Design review of a minibinder for a Chryseobacterium LURP-one-related protein

Target, a LURP-one-related protein from Chryseobacterium, or possibly one domain of it: MEYKIVFSKNSTDIVDSSGSIIFKTVCKTYFFKRKYFVYDSTDNLLLVFQKTDFLLIFLKTKILLNNLDHSFEYKKSGLSYFLIMNDITITFRGMLVGYLRTQFIADNKIIGYINEEYEFPNNKMNITFINEDRLNQYCLILFIIATVNYWDSH

Starting binder, a helical miniprotein of 77 residues: PSAKEQVMEIMERLLEQGKTEIEIAVAVTEFAFDLDEDDPDLEDIDDMLEAAYKEGLPSMSAEEFVQFARDFLAARN

Here is the predicted structure of the unmutated complex.
Amino acid sequence: MEYKIVFSKNSTDIVDSSGSIIFKTVCKTYFFKRKYFVYDSTDNLLLVFQKTDFLLIFLKTKILLNNLDHSFEYKKSGLSYFLIMNDITITFRGMLVGYLRTQFIADNKIIGYINEEYEFPNNKMNITFINEDRLNQYCLILFIIATVNYWDSH
Amino acid sequence: PSAKEQVMEIMERLLEQGKTEIEIAVAVTEFAFDLDEDDPDLEDIDDMLEAAYKEGLPSMSAEEFVQFARDFLAARN
């Protein structure tokens, strides 16, 4: 299973191998925070979350609405990002600058790969999963939450 | 109390405690981050923080910042 990542200012969109957008993000900007809306391919609202980037001192994320089939907690610790569910935690190590290869880990198993390709001015990323699994959509959701402001940082 | 009144209460209290202007700004931002999206004061608090930043918040004293906020929010009633 392969997915293409499309970054734009304050947006991370997920495109499948056929070119169809499966997750689309929209941003509402305030001075001290940004609010993000995640839609599926038929414009159903799946997730609302907000992030602050005020003074780089106050960096928080809060989930405001979750219409997915499982509840979760989002957490960032150091360079690692976590999506914590009752029975499993999904994680990946984030990117500071440029091209990184990293992995989605669940229950100490690699379940997918994040591959970054340098392309100025917009880097391109692909995500591949080893197997079809319901966890794959939550890996993509974790990636979206972690990276919606990627363009502003790079 | 309104969100504007709560912001001023937070700022006055932290000023009395000897907090810096940056510490006060972070506390106001943390408070505003948890406000309901339809709170009638959210946009005015957001605008106040932006105006303070543009006026040179890092170089204001804490007293100057609290007075700036008081004047700004009072003008927005």

The site on the target combined strand and loop residues. The strands supplied Lys35, Gln50, Lys51, Thr52, Phe54, Ile57, Phe58, Lys60 and Lys62, and the loops supplied Tyr30, Phe31, Phe32, Lys33 and Leu55. It was therefore a surface rich in aromatic rings and positive charge.

Every structure here, and every verdict on whether binding rose, fell or held, came from computation rather than measurement. Each trial was made on the best design up to that point, called the parent sequence, and was compared with it. The starting binder could not be placed on the target with confidence.

Trial 1. A32K put a long, positively charged side chain in place of Ala32 in the binder's second helix. With the starting pose uncertain, the alanine had no dependable contacts. In the A32K variant, predicted recognition of the target was poorer than in the parent sequence. Its placement remained uncertain too. Another positive charge may have been unwelcome near a lysine-rich site, but no contact could confirm this. The edit was dropped.

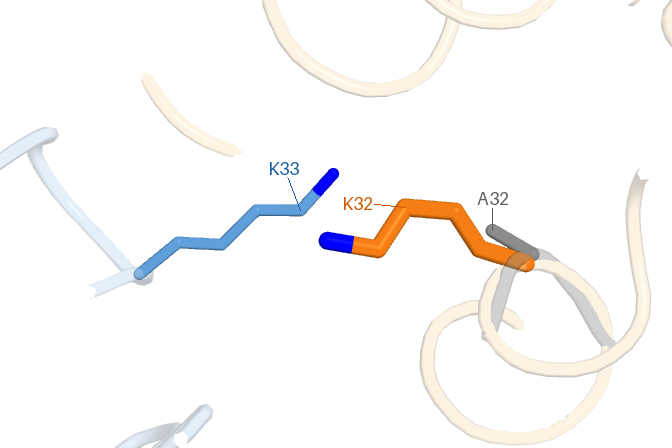
A32K near target Lys33, with the old binder laid onto the new pose, the old side chain in gray, the new one in orange and target residues in blue. The close-ups each come from a single predicted structure, whose polar contacts are dashed; some don't hold up in repeat predictions, and the text doesn't count them.

Trial 2. A32V gave the same alanine, still without a known partner, a small branched hydrocarbon side chain. The predicted affinity conferred by A32V trailed that of the parent sequence. No reliable binding mode emerged. Valine suits a helix less well than alanine does, which may have contributed, and the edit was not kept.

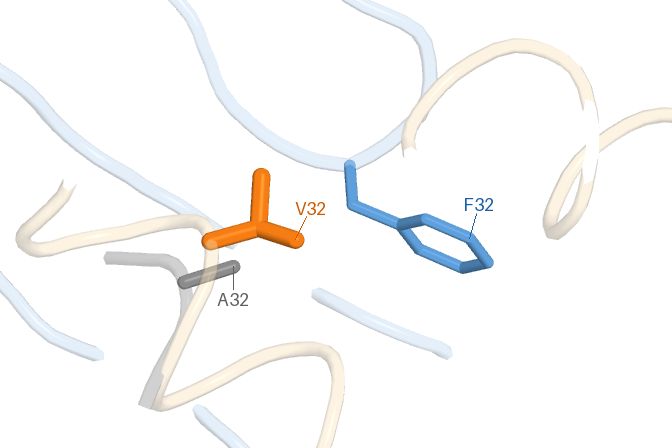
A32V with target Phe32.

Trial 3. A32F tried an aromatic ring at that position in the starting binder. The A32F variant's computed affinity for the target appeared lower than that of the parent sequence, and its pose was again unresolved. Charged, branched and aromatic replacements had now all fared worse, so their shared feature, greater size than alanine, was a plausible cause. Ala32 stayed.

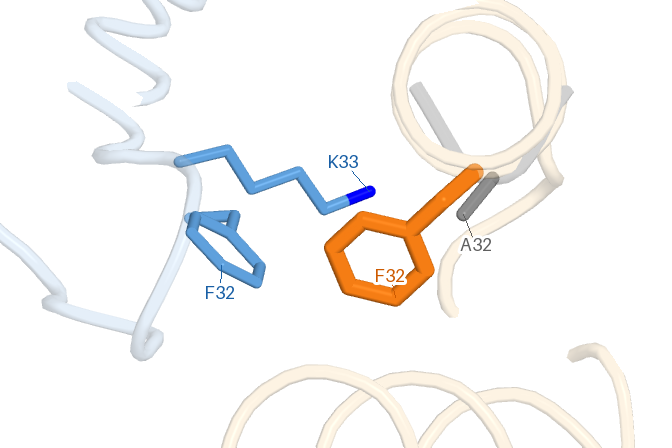
A32F with target Phe32 and Lys33.

Trial 4. D34A removed a negative charge from the second helix, where Asp34 had no contacts that could yet be trusted. The predicted outcome of D34A was a loss of binding to the target. The variant did not settle on the site either. Giving up a carboxylate could have cost some attraction to the target's lysines, and the aspartate was retained.

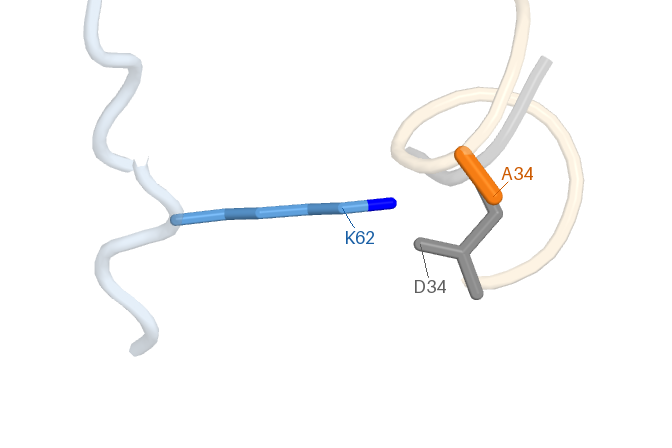
D34A with target Lys62.

Trial 5. T29F exchanged Thr29 of the second helix, whose partners were likewise unknown, for a large aromatic residue. The T29F variant's predicted affinity for the target decreased. The complex stayed too uncertain to explain why, although simply offering a ring to an aromatic site had evidently not been enough. The edit was discarded.

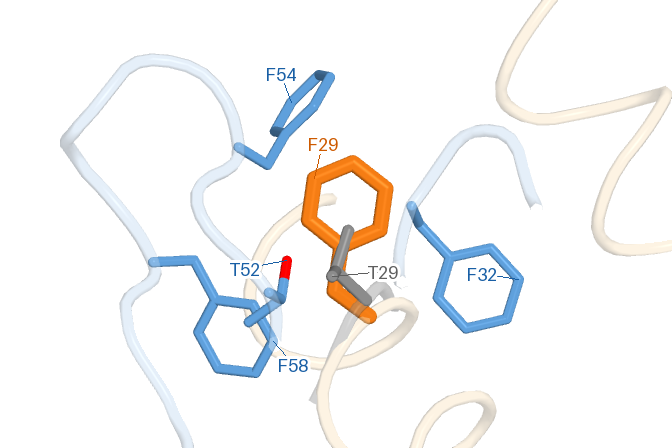
T29F with target Phe32, Thr52, Phe54 and Phe58.

Trial 6. E43Q neutralized Glu43 in the binder's third helix while keeping its length; the glutamate had no established contacts. In the E43Q variant, predicted recognition of the target was improved over the parent sequence. The binder now took a definite position, yet Gln43 made no lasting contact with the target, so the contacts did not explain the gain. Less repulsion within an acidic stretch of the binder was one possibility. E43Q was carried forward.

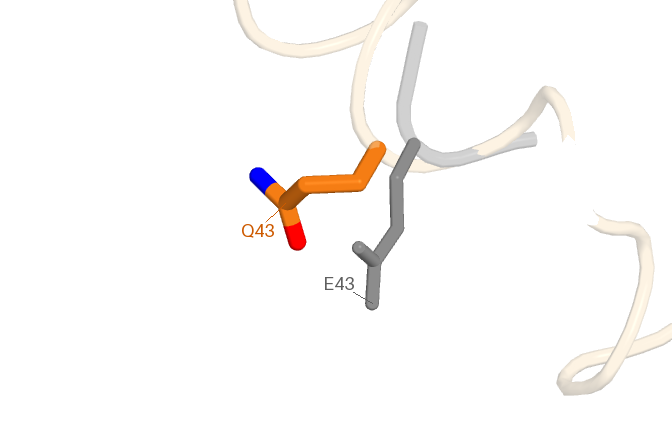
E43Q, with no target residue near enough to be drawn.

Trial 7. A32F was made again, this time on the parent sequence carrying Gln43, in which binder Ala32 rested against target Phe32. The predicted affinity conferred by A32F fell far short of that of the parent sequence, and the defined pose was lost. The alanine's methyl group probably let the helix lie close to the target's ring, leaving no room for a second ring. The edit was set aside.

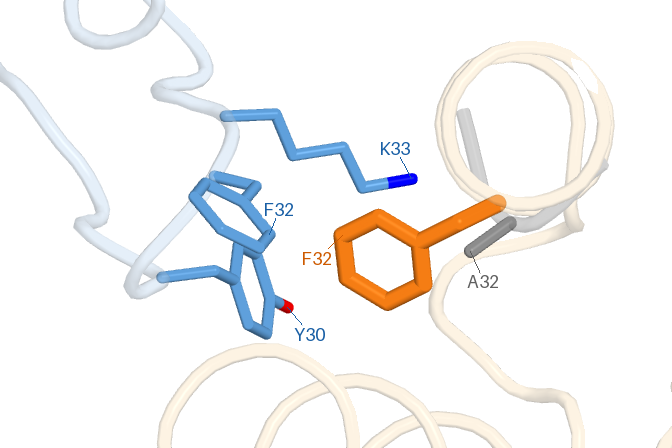
A32F with target Tyr30, Phe32 and Lys33.

Trial 8. E21Q, T29A, M48Q and P58L were made together. Binder Thr29 had touched target Phe32, Phe54 and Phe58, whereas Glu21 in the second helix, Met48 in the third and Pro58 in a loop had no persistent partners on the target. This variant's computed affinity appeared far higher than that of the parent sequence. Ala29 kept the contacts with target Phe32 and Phe54 but not Phe58, and the other new residues stayed off the interface. Binder Val26 gained a contact with target Phe54, and binder Phe33 gained one with target Phe32. Target Lys60 changed its salt-bridge partner from binder Glu30 to Asp34. A smaller side chain without a hydroxyl at position 29 may have let the helix seat better against the rings, but no variant isolated T29A, so the credit belonged to the group. All four edits were carried forward.

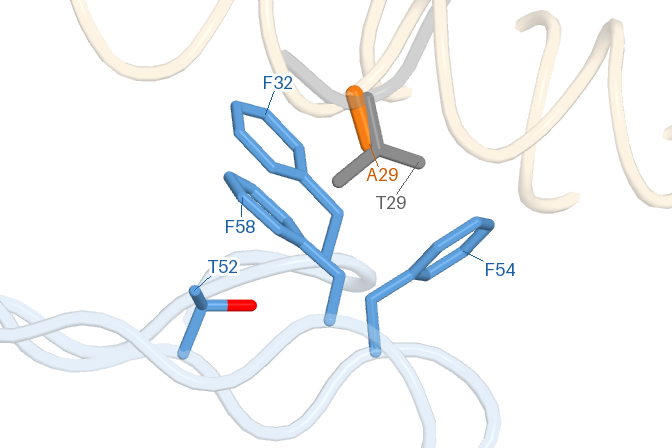
T29A with target Phe32, Thr52, Phe54 and Phe58.

Trial 9. D46F replaced Asp46 in the third helix. The aspartate had lain against target Tyr30, Phe31 and Phe32 and had hydrogen-bonded to the backbone of the latter two. The predicted outcome of D46F was a large loss of binding, and the binder no longer docked convincingly. Despite its aromatic surroundings, this position seemed to serve as a polar anchor. A carboxylate can accept hydrogen bonds from a loop's backbone amides, which a phenyl ring cannot replace. Asp46 was kept.

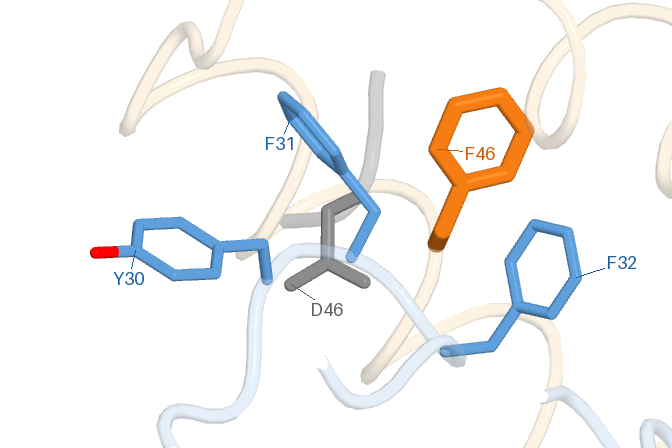
D46F with target Tyr30, Phe31 and Phe32.

Trial 10. A25L enlarged Ala25 in the second helix, which had sat against target Phe54. The A25L variant's predicted affinity decreased sharply. Leu25 still reached Phe54, but other contacts disappeared: binder Ile22 with target Leu55, Val26 with target Phe54, and Ala29 with target Phe32. The leucine probably propped the helix away from the surface, preserving its own contact at its neighbors' expense. It was not adopted.

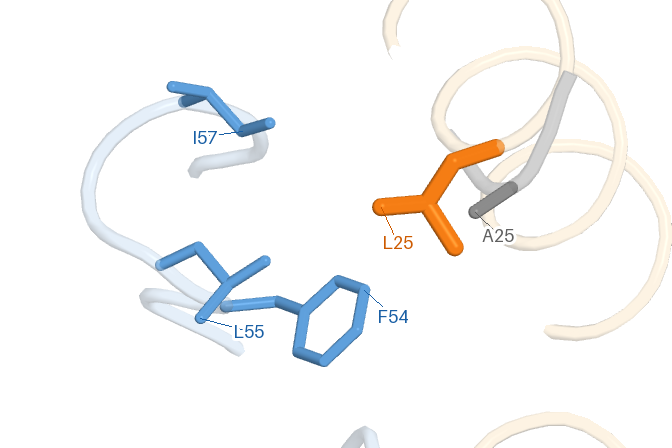
A25L with target Phe54, Leu55 and Ile57.

Trial 11. A29V, F33H, L73F and N77Q were combined. Binder Ala29 had touched target Phe32 and Phe54. Binder Phe33 had nestled among target Phe32, Lys33, Gln50, Lys51, Thr52, Phe58, Lys60 and Lys62, with its backbone hydrogen-bonded to Gln50. Leu73 in the fourth helix and the terminal Asn77 had not engaged the target. In this variant, predicted recognition was far poorer than in the parent sequence. Val29 met target Phe54 and Phe58 but lost Phe32. His33 kept the backbone bond and added hydrogen bonds to Gln50 and Thr52, while losing touch with target Phe32, Lys33, Lys51 and Lys62. Phe73 and Gln77 stayed clear of the target. Also gone were the contacts of binder Ile22 with target Leu55 and Leu42 with target Phe32, and the Asp34 salt bridge to target Lys60. The new hydrogen bonds apparently did not make up for the lost packing, especially around target Phe32, though no single edit could be blamed. None was kept.

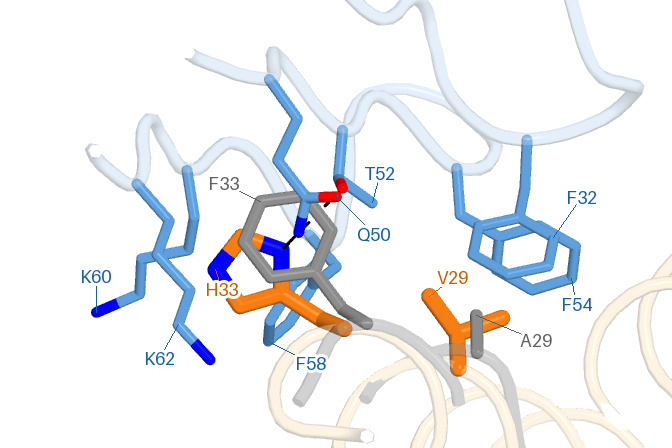
F33H and A29V with target Phe32, Gln50, Thr52, Phe54, Phe58, Lys60 and Lys62.

Trial 12. P1M changed the binder's first residue, a proline with no regular contact with the target. The predicted affinity conferred by P1M exceeded that of the parent sequence. Met1 did not engage the target either, so the contacts offered no explanation. The edit was carried forward.

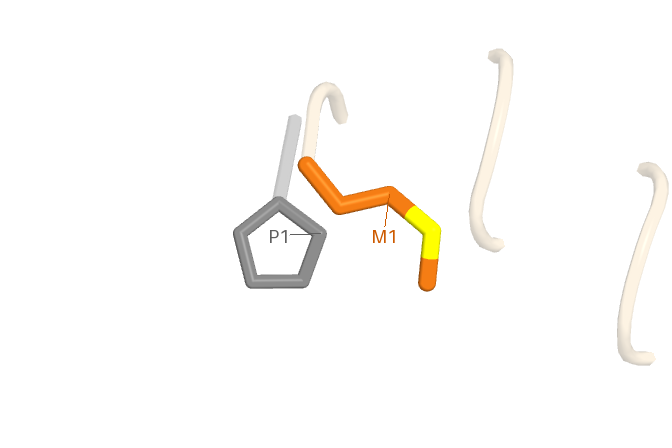
P1M, with no target residue within drawing range.

Trial 13. S2T added a methyl group to Ser2, in the same terminal segment and also away from the interface. The S2T variant's computed affinity appeared about the same as that of the parent sequence. Thr2 found no partner on the target. A salt bridge appeared elsewhere, between binder Glu37 and target Lys28, without a clear benefit. The result fitted a conservative change far from the site, and Ser2 was left in place.

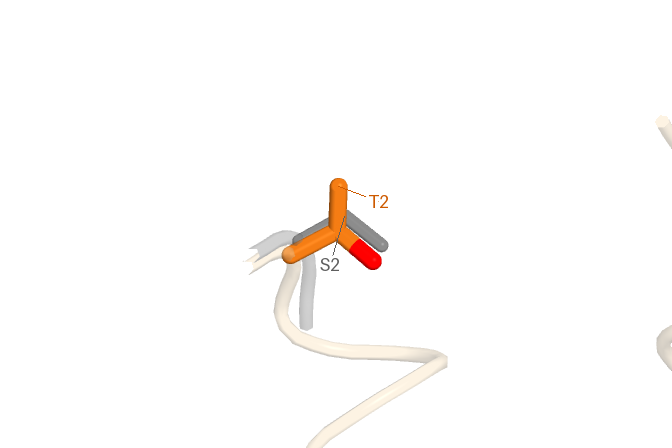
S2T, with no target residue close enough to show.

Trial 14. D34Q substituted a neutral amide for Asp34, which in the current parent sequence formed a salt bridge with target Lys62. The predicted outcome of D34Q was a severe loss of binding, and the pose became uncertain. Glutamine can form hydrogen bonds but has no charge to pair with a lysine. Alanine had also fared worse here, so the negative charge was the likely requirement, and Asp34 stayed.

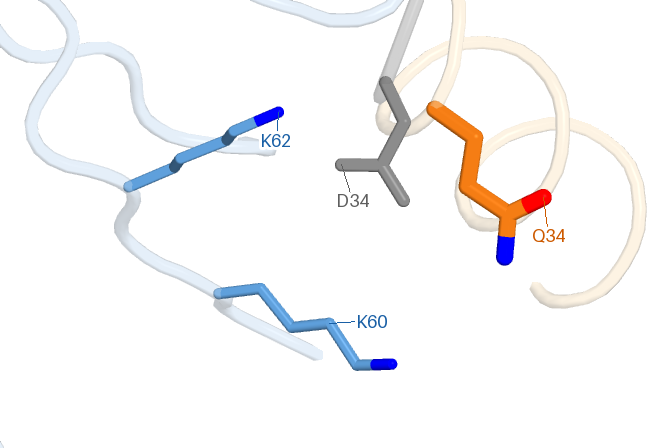
D34Q with target Lys60 and Lys62.

Trial 15. A32V was revisited on the current parent sequence, where binder Ala32 lay against target Phe32. The A32V variant's predicted affinity decreased greatly, and the binder could no longer be placed reliably. Even this modest enlargement seemed too much, in keeping with the tight fit inferred from the other replacements at this position. The alanine was retained.

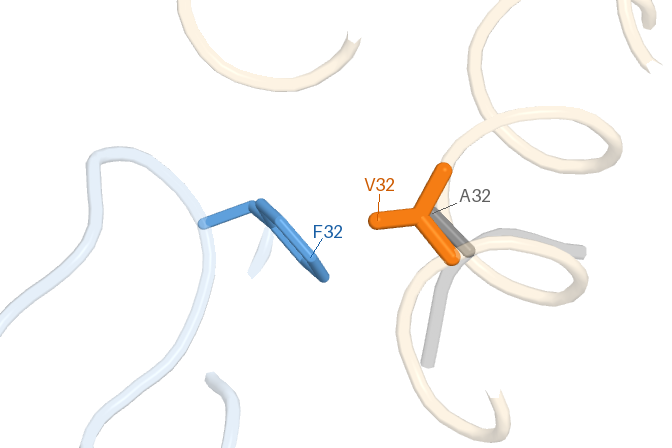
A32V with target Phe32.

Trial 16. F33S cut binder Phe33 down to a small polar residue. Its ring had occupied the space lined by target Phe32, Phe58, Gln50, Thr52 and the surrounding lysines. In the F33S variant, predicted recognition was much poorer than in the parent sequence, and no dependable pose remained. Serine probably left that space empty, forfeiting contact with both the aromatic rings and the hydrocarbon portions of the lysines. This agreed with the thinner packing seen with histidine. The edit was dropped.

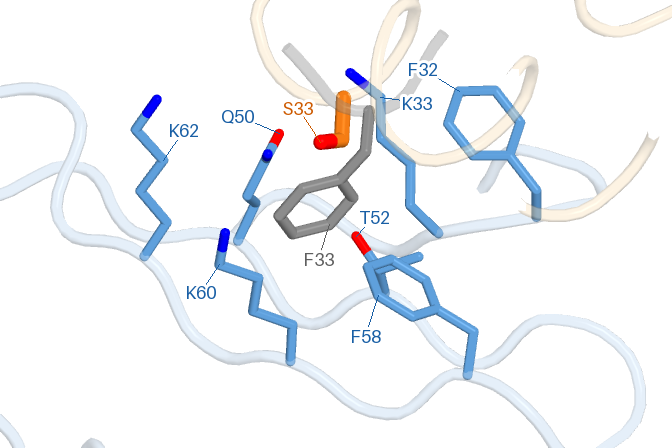
F33S with target Phe32, Lys33, Gln50, Thr52, Phe58, Lys60 and Lys62.

Trial 17. E30Y placed an aromatic residue in the second helix where Glu30 had leaned on target Phe58. The predicted affinity conferred by E30Y trailed far behind that of the parent sequence. Tyr30 of the binder still touched Phe58, and Ala29 now reached it too, so the contacts did not account for the loss. Removing a negative charge near target Lys60, an earlier partner of Glu30, may have mattered, as may the added bulk. Glu30 was kept.

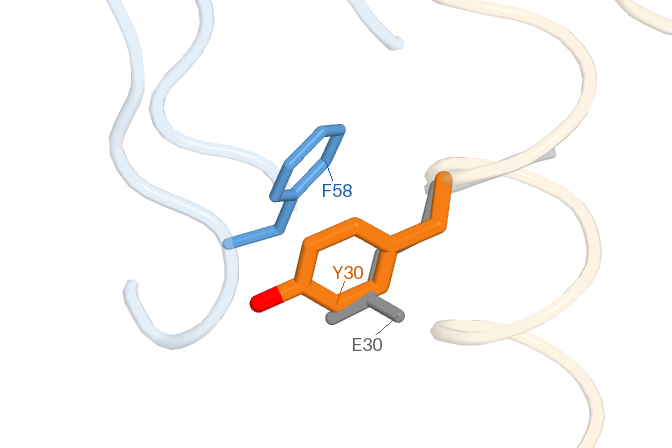
E30Y with target Phe58.

Trial 18. E30W, E37Q, D46M and E50Q together replaced four acidic residues of the binder. Glu30 had touched target Phe58, and Glu37, in a loop, had lain along target Lys35 and formed a salt bridge with it. In the third helix, Asp46 had held the backbone of target Phe31 and Phe32, while Glu50 had rested on Phe31. This variant's computed affinity appeared far lower than that of the parent sequence, and its position on the target was undefined. Losing the Asp46 hydrogen bonds and so much charge complementarity was a plausible cause, consistent with the single edits at positions 30 and 46, but the individual effects could not be separated. None of the edits was carried forward.

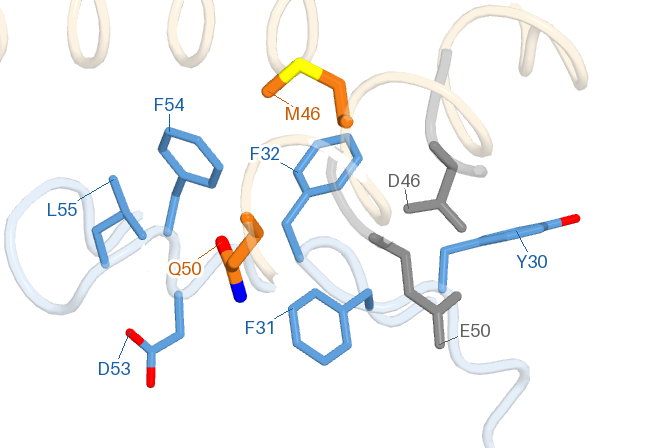
D46M and E50Q with target Tyr30, Phe31, Phe32, Asp53, Phe54 and Leu55.

The best design overall came from trial 12 and carried P1M, E21Q, T29A, E43Q, M48Q and P58L. It was predicted to bind far better than the starting binder, with a confidently modelled interface. Of the edited positions, only 29 touched the target.

Final binder: MSAKEQVMEIMERLLEQGKTQIEIAVAVAEFAFDLDEDDPDLQDIDDQLEAAYKEGLLSMSAEEFVQFARDFLAARN

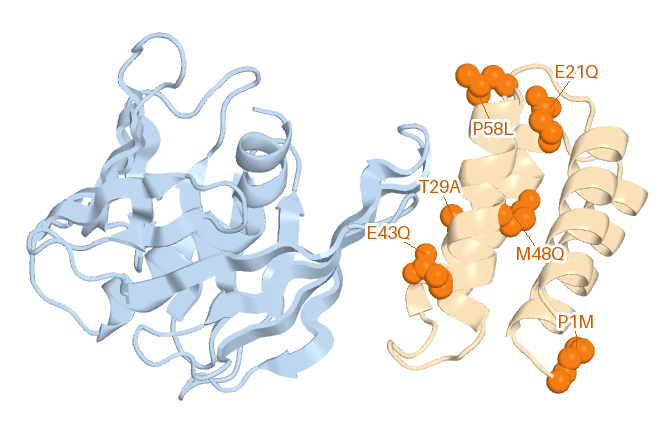
The whole final complex, with the target in pale blue, the binder in pale orange and the side chains that differ from the start as orange spheres.

The predictions favored a binder that laid its second and third helices closely against the target's aromatic residues. On the second helix they favored alanine at positions 25, 29 and 32, facing target Phe54 and Phe32, though Ala29 was only ever introduced alongside other edits. They also favored a large nonpolar ring at position 33, where phenylalanine filled the space between target Phe32, Phe58 and the nearby lysines. Binder Ile22, Val26, Leu42, Leu49 and Tyr53 completed the hydrophobic face over target Tyr30, Phe31, Phe32, Phe54, Leu55 and Ile57, but were never varied.

Around that face, the predictions favored acidic side chains: Asp46 for the backbone of target Phe31 and Phe32, Asp34 for target Lys60 or Lys62, and Glu30 beside target Phe58. Glu37, paired with target Lys35, and Glu50, against target Phe31, also belonged to the modelled interface, but neither was tested alone. The changes to avoid, by these predictions, were enlarging the interface alanines, making position 33 smaller or more polar, and trading the contacting acids for neutral or aromatic residues, even where a neighboring target ring seemed to invite one.